Mutating a minibinder against an Mrr-like domain protein

The target is a bacterial restriction system protein containing an Mrr-like N-terminal domain.

Target sequence: MYPAYEEIQKPFLKEIIRRGGRTRPSDRNENGLSMYDALADYFNLSKEAREMTIYENGKARFKWHNMVRWVRNDCRKNGYLVSPSRHGIWEISEYGKRICK

Starting binder sequence: SEEEVEQLLDQVESAIQQDQEVGEQMGDDPQQMAQSLQQIGQLLQQMEQLFQQLEQLPIEDPELQEKYKEYLTMFQDSQSAFKDDLEKLKKALQ

Here is the predicted structure of the unmutated complex.
Amino acid sequence: MYPAYEEIQKPFLKEIIRRGGRTRPSDRNENGLSMYDALADYFNLSKEAREMTIYENGKARFKWHNMVRWVRNDCRKNGYLVSPSRHGIWEISEYGKRICK
Amino acid sequence: SEEEVEQLLDQVESAIQQDQEVGEQMGDDPQQMAQSLQQIGQLLQQMEQLFQQLEQLPIEDPELQEKYKEYLTMFQDSQSAFKDDLEKLKKALQ
């Protein structure tokens, strides 16, 4: 149903590249899609998978959004994203561009 | 205990996710920025208190040690971003 975390990493970085290397996750691409929706389309996630929620400290979150955020966190840890950055800005580093080729 | 460490790290993780969600919705509108930064400031205070509690507990499990280090880095990165975003808000209100 969901891709493995490792499978999300390159499509995630490539979508940032398509957007010019820097995006907010809520920014809409040329097809009107957020980062979350663009990646969901790439993996052909069902409506059920996109809407599945998890519960943390009394707050419901979409599981898919949570998974993408952790992929982003891993990418940042590995040096594929510019860090530190302003809140809500996802920007690919030069190293991140290289691992996508 | 290891159980206490895990529970505190789960609370840090939840605060990190909330911080990121608020940051994702932060646009360039000064009023919206101010509200988002107020929320992020409260989350940073919460995380600071959680890290103060974690510092008082031995963490012997290597996986928990790595999680602690990762979350501490994310907390410190958010503190840096918070200062930068406050400067942007201050200029926008001039």

Every structure and binding outcome here comes from computation, and none has been measured.

What does G23Y+E24D+D77F, spanning the binder's first and third helices, do to the starting sequence? It is predicted to be strongly deleterious. Originally, binder E24 hydrogen-bonds to target Y36 and pairs with R69, while binder D77 engages target R76 and S83. Binder G23 only grazes the target. The mutant cannot be placed reliably, and the loss cannot be assigned to any one mutation.

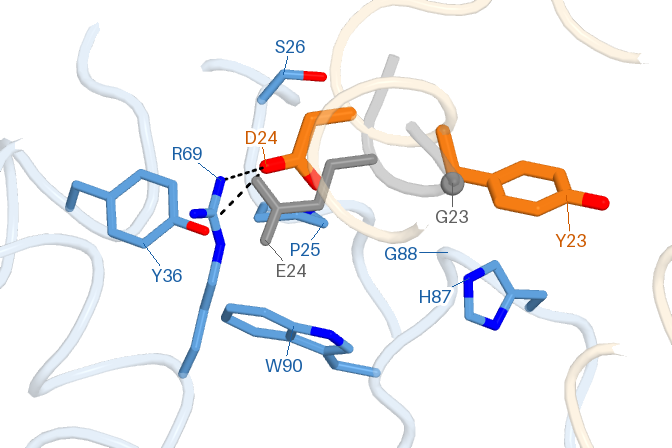
E24D and G23Y near target Y36, R69 and H87, with old side chains gray, new ones orange and target residues blue. The close-ups each come from a single predicted structure, whose polar contacts are dashed; the text goes by what most predictions agree on, which may be fewer bonds.

How does F82L, in the third helix, fare? This mutation is predicted to be neutral. Phenylalanine and leucine both make only glancing contact with target H87, so the ring probably adds little to the interface. The starting design remains the parent sequence, which is replaced only when a design improves on it.

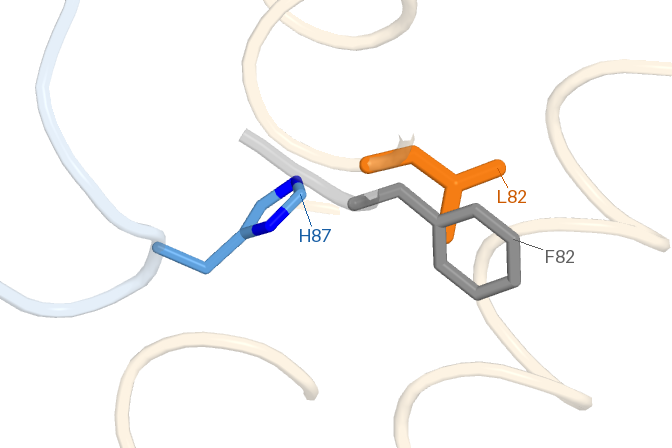
F82L beside target H87.

What follows from removing acidic side chains with E21Y+D28N+E66M? The combination is computed to be unfavorable. Binder E21, in the first helix, forms salt bridges with target R61 and R69, whereas tyrosine merely rests against R61. In the binder's loop, D28N gives up bridges to target R24 and R86, and E66M loses a faint contact with target K77. Lost charge pairing is a plausible cause.

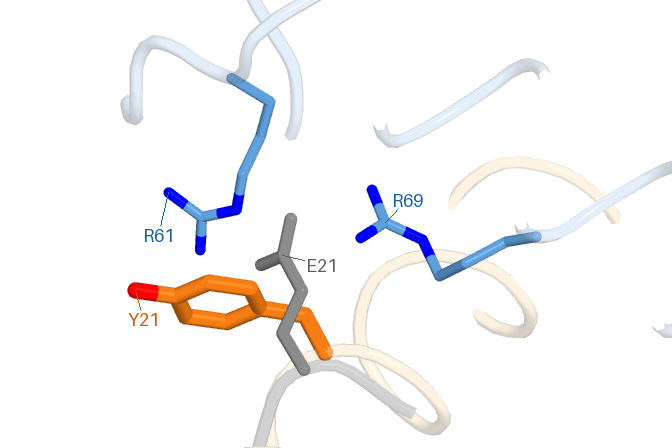
E21Y with target R61 and R69.

Does Q17D+I40F+S80Q, with a mutation in each helix, shift the balance? It is predicted to be neutral. Binder D17 hydrogen-bonds to target W70, but loses glutamine's bond to target R69 and lies near the acidic E56. Binder F40 meets target H87 as isoleucine does, and binder Q80 reaches target P84. Gains and losses may cancel, and the parent sequence stays.

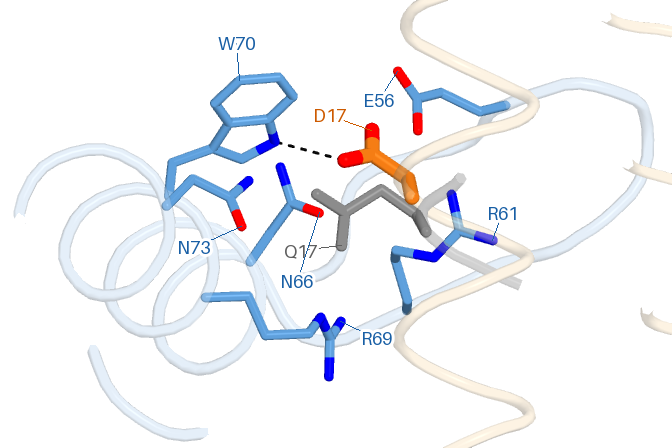
Q17D among target E56, R61, R69 and W70.

What if A81L enlarges a small side chain in the third helix? The result is computed to be unfavorable. Alanine sits against target R86 and H87, and leucine extends that contact to S85. However, binder D85 loses its hydrogen bond to the backbone of target H87, suggesting that the extra bulk disturbs the fit along this loop.

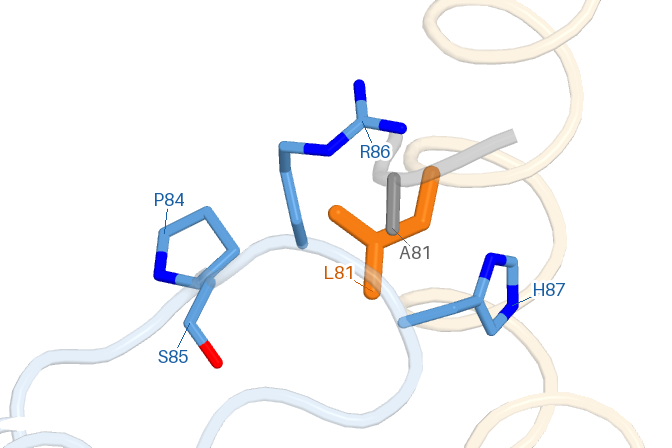
A81L against target P84, S85, R86 and H87.

How does the third helix respond to D77S alone? The mutation is predicted to be strongly deleterious. Aspartate forms a salt bridge with target R76 and a hydrogen bond with target S83, while the serine design has no dependable bound arrangement. Serine is polar too, but may be too short to span these partners.

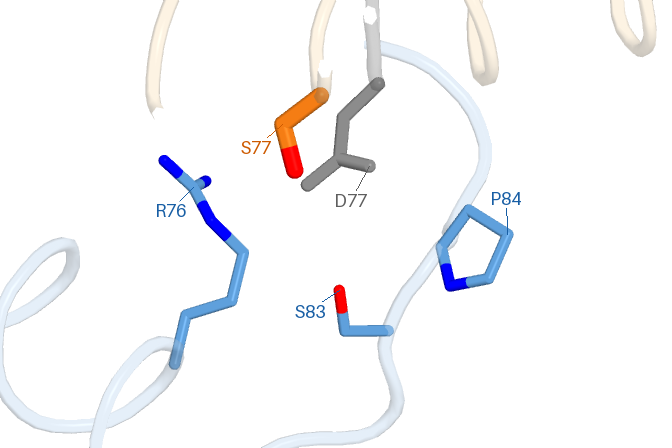
D77S near target R76, S83 and P84.

Farther along that helix, what does D84Y do? Its effect is predicted to be neutral. Aspartate scarcely reaches target R86, and tyrosine lies against it. Aromatic rings often associate well with arginine, but the added contact brings no evident advantage here, and the mutation is not kept.

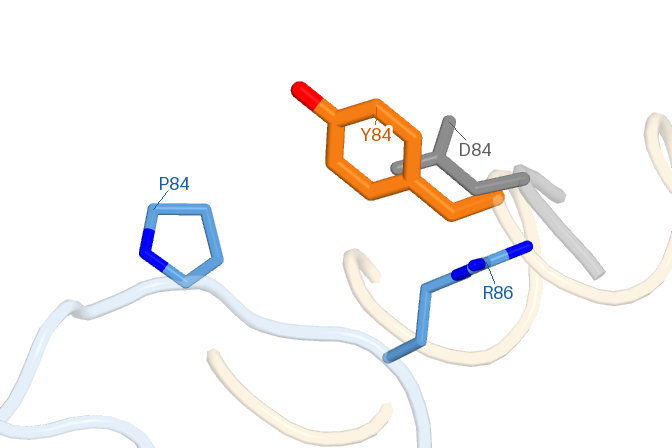
D84Y beside target P84 and R86.

What happens with E21N in the first helix? This design is computed to be unfavorable. Glutamate's salt bridges to target R61 and R69 give way to a hydrogen bond with R69, and binder Q20 loses its bond to target N73. Together with the earlier tyrosine design, this suggests that the arginines favor a long, negatively charged partner.

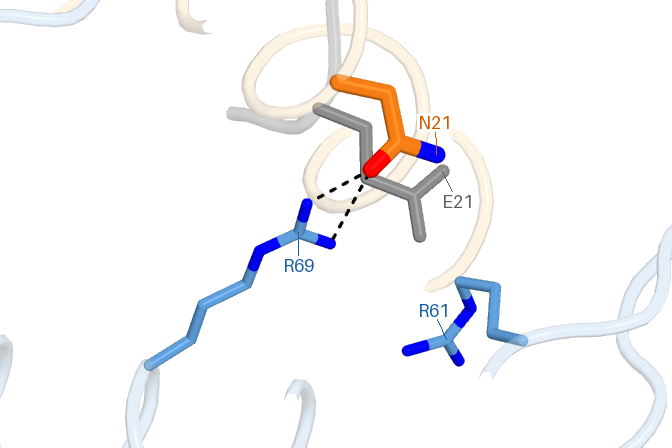
E21N with target R61 and R69.

Where does D19K+D77E+F82K lead? It is predicted to be deleterious. Lysines replace binder residues at the fringe of target H87, and glutamate lengthens the acid facing target R76 and S83. The modelled complex is too uncertain to show new contacts. Either the longer acid or the added positive charge near a basic surface could be responsible.

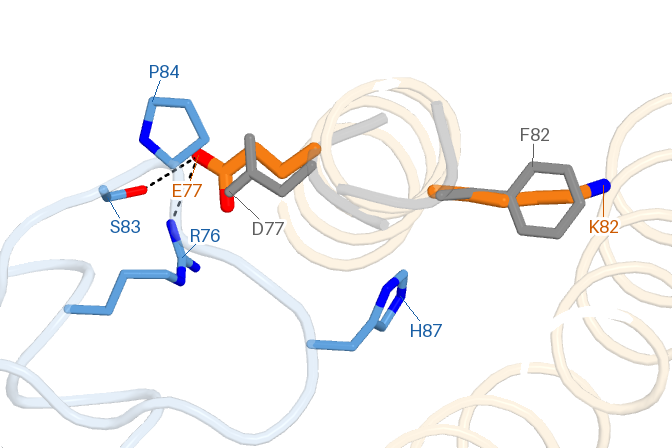
D77E and F82K near target R76, S83, P84 and H87.

What comes of S14E, in the first helix? It is computed to be favorable. Serine hydrogen-bonds to target N57, whereas glutamate lies against N57 and makes a salt bridge with target R61. That attraction appears to outweigh the nearby negative charge of target E56. Binder Q17 also shifts its hydrogen bonding from target R69 to E56 and R61. This design becomes the parent sequence.

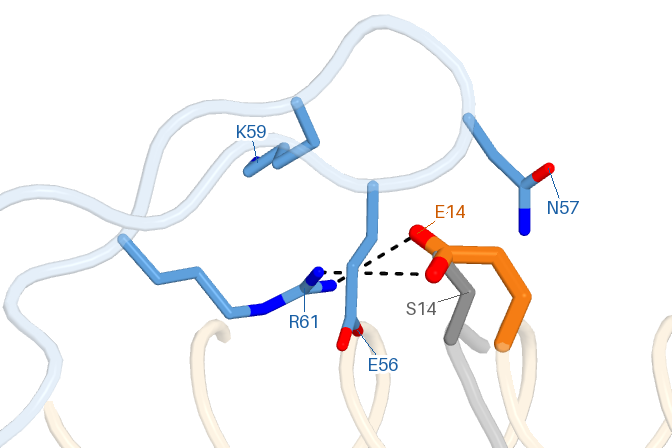
S14E among target E56, N57, K59 and R61.

How much does removing a methyl group with T73S matter? The mutation is predicted to be strongly beneficial. Threonine at this third-helix position has no lasting target contact, but serine hydrogen-bonds to target R76. Binder E70 takes over from binder E66 in pairing with target K77, and binder D77 gains contact with target P84. The unbranched side chain may orient its hydroxyl more freely or help the helix settle. T73S joins S14E in the parent sequence.

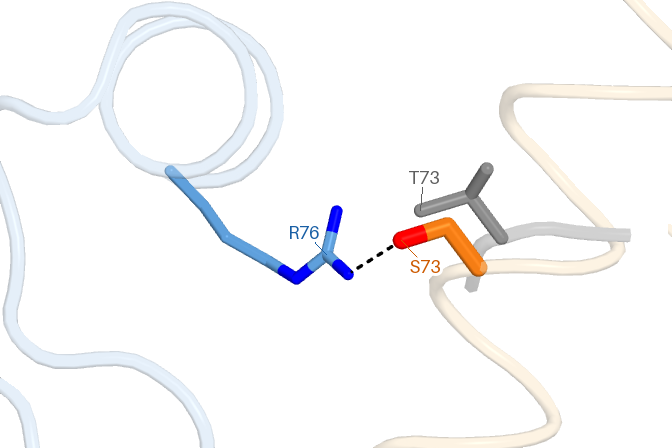
T73S beside target R76.

On this background, what is the effect of D84M? It is predicted to be neutral. Methionine stretches along target P84, S85 and R86, a loop that aspartate hardly reaches, while polar contacts elsewhere are both gained and lost. As with tyrosine, covering more of this loop seems to add little, and the parent sequence is unchanged.

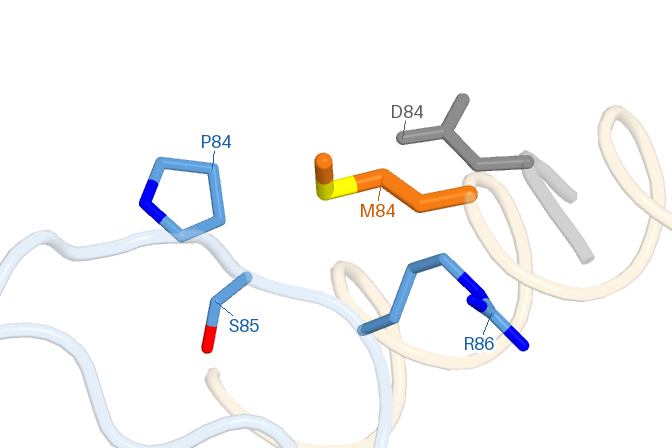
D84M along target P84, S85 and R86.

How does Q20F+E24N+D77R compare with the parent sequence? It is computed to be strongly unfavorable. It replaces the binder's hydrogen-bond partner for target N73, neutralizes the acid paired with target R69, and puts a positive charge where the binder faces target R76. No trustworthy complex emerges, and any of these changes could contribute.

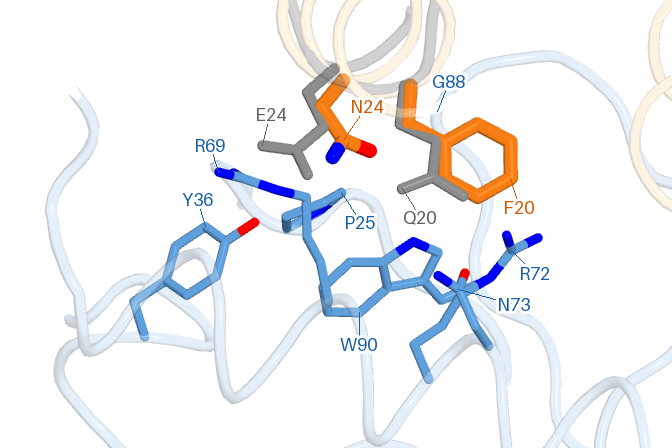
E24N and Q20F, overlaid on the parent sequence's pose, near target P25, Y36, R69 and N73.

What about M74K, in the third helix? A strongly deleterious effect is predicted. Methionine rests on target N73, while lysine only skims N73 and R76. Binder Y71 also loses contact with target W70. A charged tip probably suits this spot poorly, since burying it would mean stripping away its water close to a target arginine.

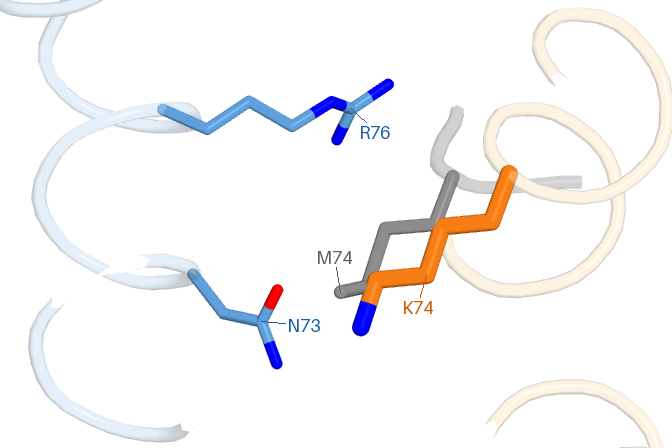
M74K near target N73 and R76.

What does E24V do in the first helix? It is computed to be strongly unfavorable. Glutamate lies against target P25 and Y36, hydrogen-bonds to Y36 and forms a salt bridge with R69. Short, nonpolar valine can supply neither polar interaction, which may explain why this design finds no convincing position on the target.

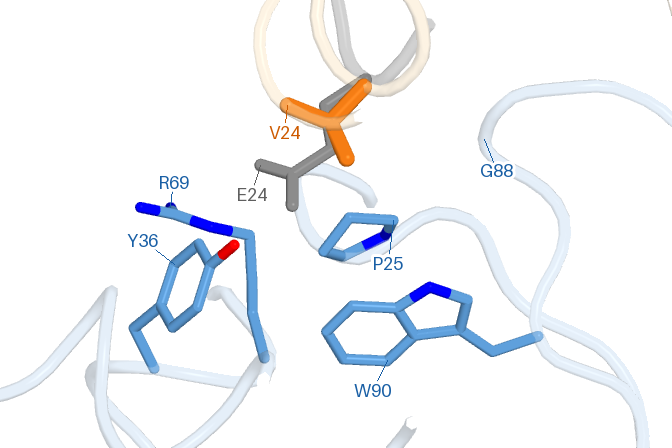
E24V among target P25, Y36 and R69.

And if E70R reverses a charge in the third helix? The reversal is predicted to be strongly deleterious. Binder E70 forms a salt bridge with target K77, while arginine leans on target W70 instead. Contact with the tryptophan apparently cannot make up for the lost pairing, and repulsion from the target lysine may add to the cost.

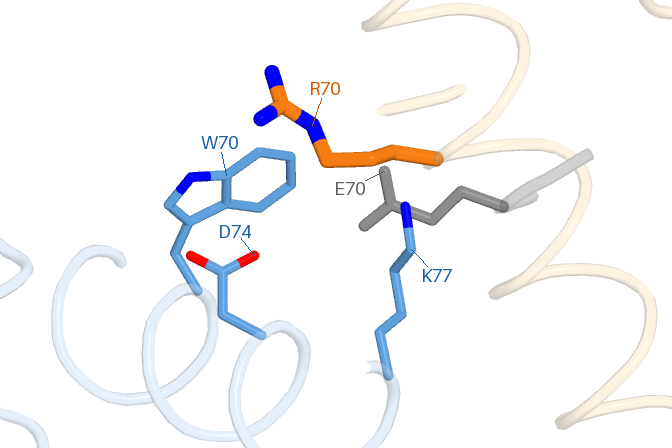
E70R with target W70, D74 and K77.

What results from E13K+Q17E+D84M? The combination is computed to be favorable. In the first helix, binder K13 keeps the contact with target W70. Binder E17 turns glutamine's contact with target R61 into a salt bridge and hydrogen-bonds to W70, despite lying near target E56. Binder M84 again covers target P84 through R86. Since D84M alone is neutral, the first-helix mutations probably matter, though neither is isolated. All three enter the parent sequence.

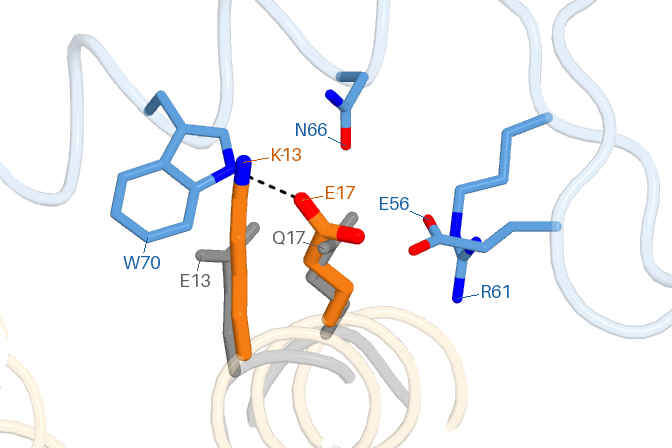
Q17E and E13K among target E56, R61, N66 and W70.

How does D77N, exchanging an acid for its amide, turn out? It is predicted to be neutral. In this parent sequence, aspartate lies against target R76 and hydrogen-bonds to target S83, and asparagine does the same. Set beside the serine result on an earlier background, this suggests that size and hydrogen bonding matter more here than charge. The binder keeps D77.

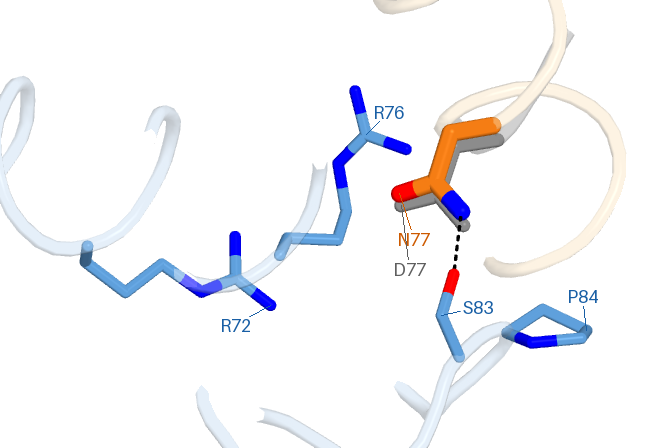
D77N near target R72, R76, S83 and P84.

What does E17F+Q18D+S80W bring? It is computed to be strongly unfavorable. Binder F17 touches target R69 and W70 but lacks glutamate's bridge to R61 and hydrogen bond to W70. Binder D18 gains salt bridges with target K59 and R61, and binder W80 spreads from target P84 to S85 and R86. Meanwhile, binder M74 and D77 lose their packing with target W70 and R76, respectively. The new contacts seem not to repay those lost, although no single mutation can be blamed.

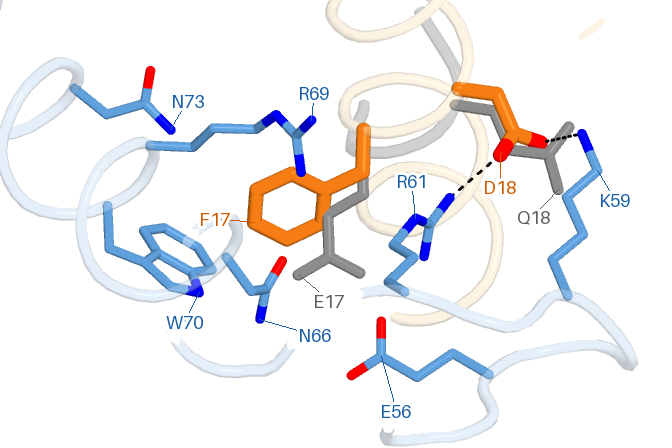
E17F and Q18D among target K59, R61, R69 and W70.

The best design carries E13K+S14E+Q17E+T73S+D84M. It is computed to be far more favorable than the start, with a confidently modelled interface.

Final binder sequence: SEEEVEQLLDQVKEAIEQDQEVGEQMGDDPQQMAQSLQQIGQLLQQMEQLFQQLEQLPIEDPELQEKYKEYLSMFQDSQSAFKMDLEKLKKALQ

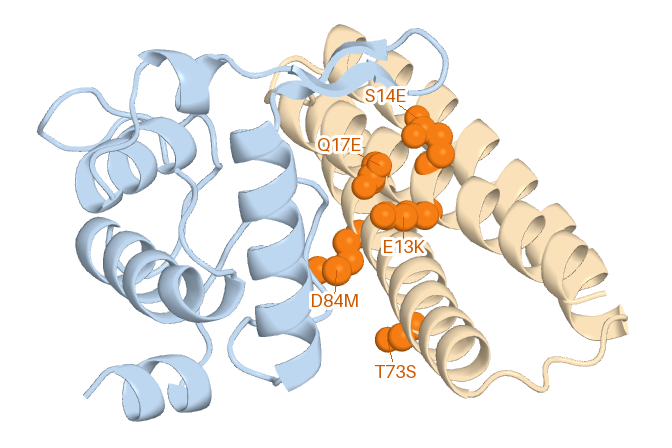
The final complex, with the target pale blue, the binder pale orange and side chains that differ from the start as orange spheres.

The predictions favor a binder that meets this target's basic residues with well-placed acids. On the first helix, that means glutamates at 14, 17 and 21 around target R61, with binder E21 and E24 reaching target R69 and E24 also bonding to target Y36. On the third helix, they favor glutamate at 70 for target K77, serine at 73 for target R76, and methionine at 74 against target W70 and N73. Binder position 77 suits aspartate or asparagine beside target R76 and S83, and position 81 suits a small alanine against target R86 and H87.

The predictions disfavor removing the acids at binder positions 21 and 24, placing positive charge at 70 or 74, shortening 77 to serine, or enlarging 81 to leucine. Binder positions 82 and 84 tolerate the single mutations tried, but extra contact at 84 alone brings no predicted gain in binding.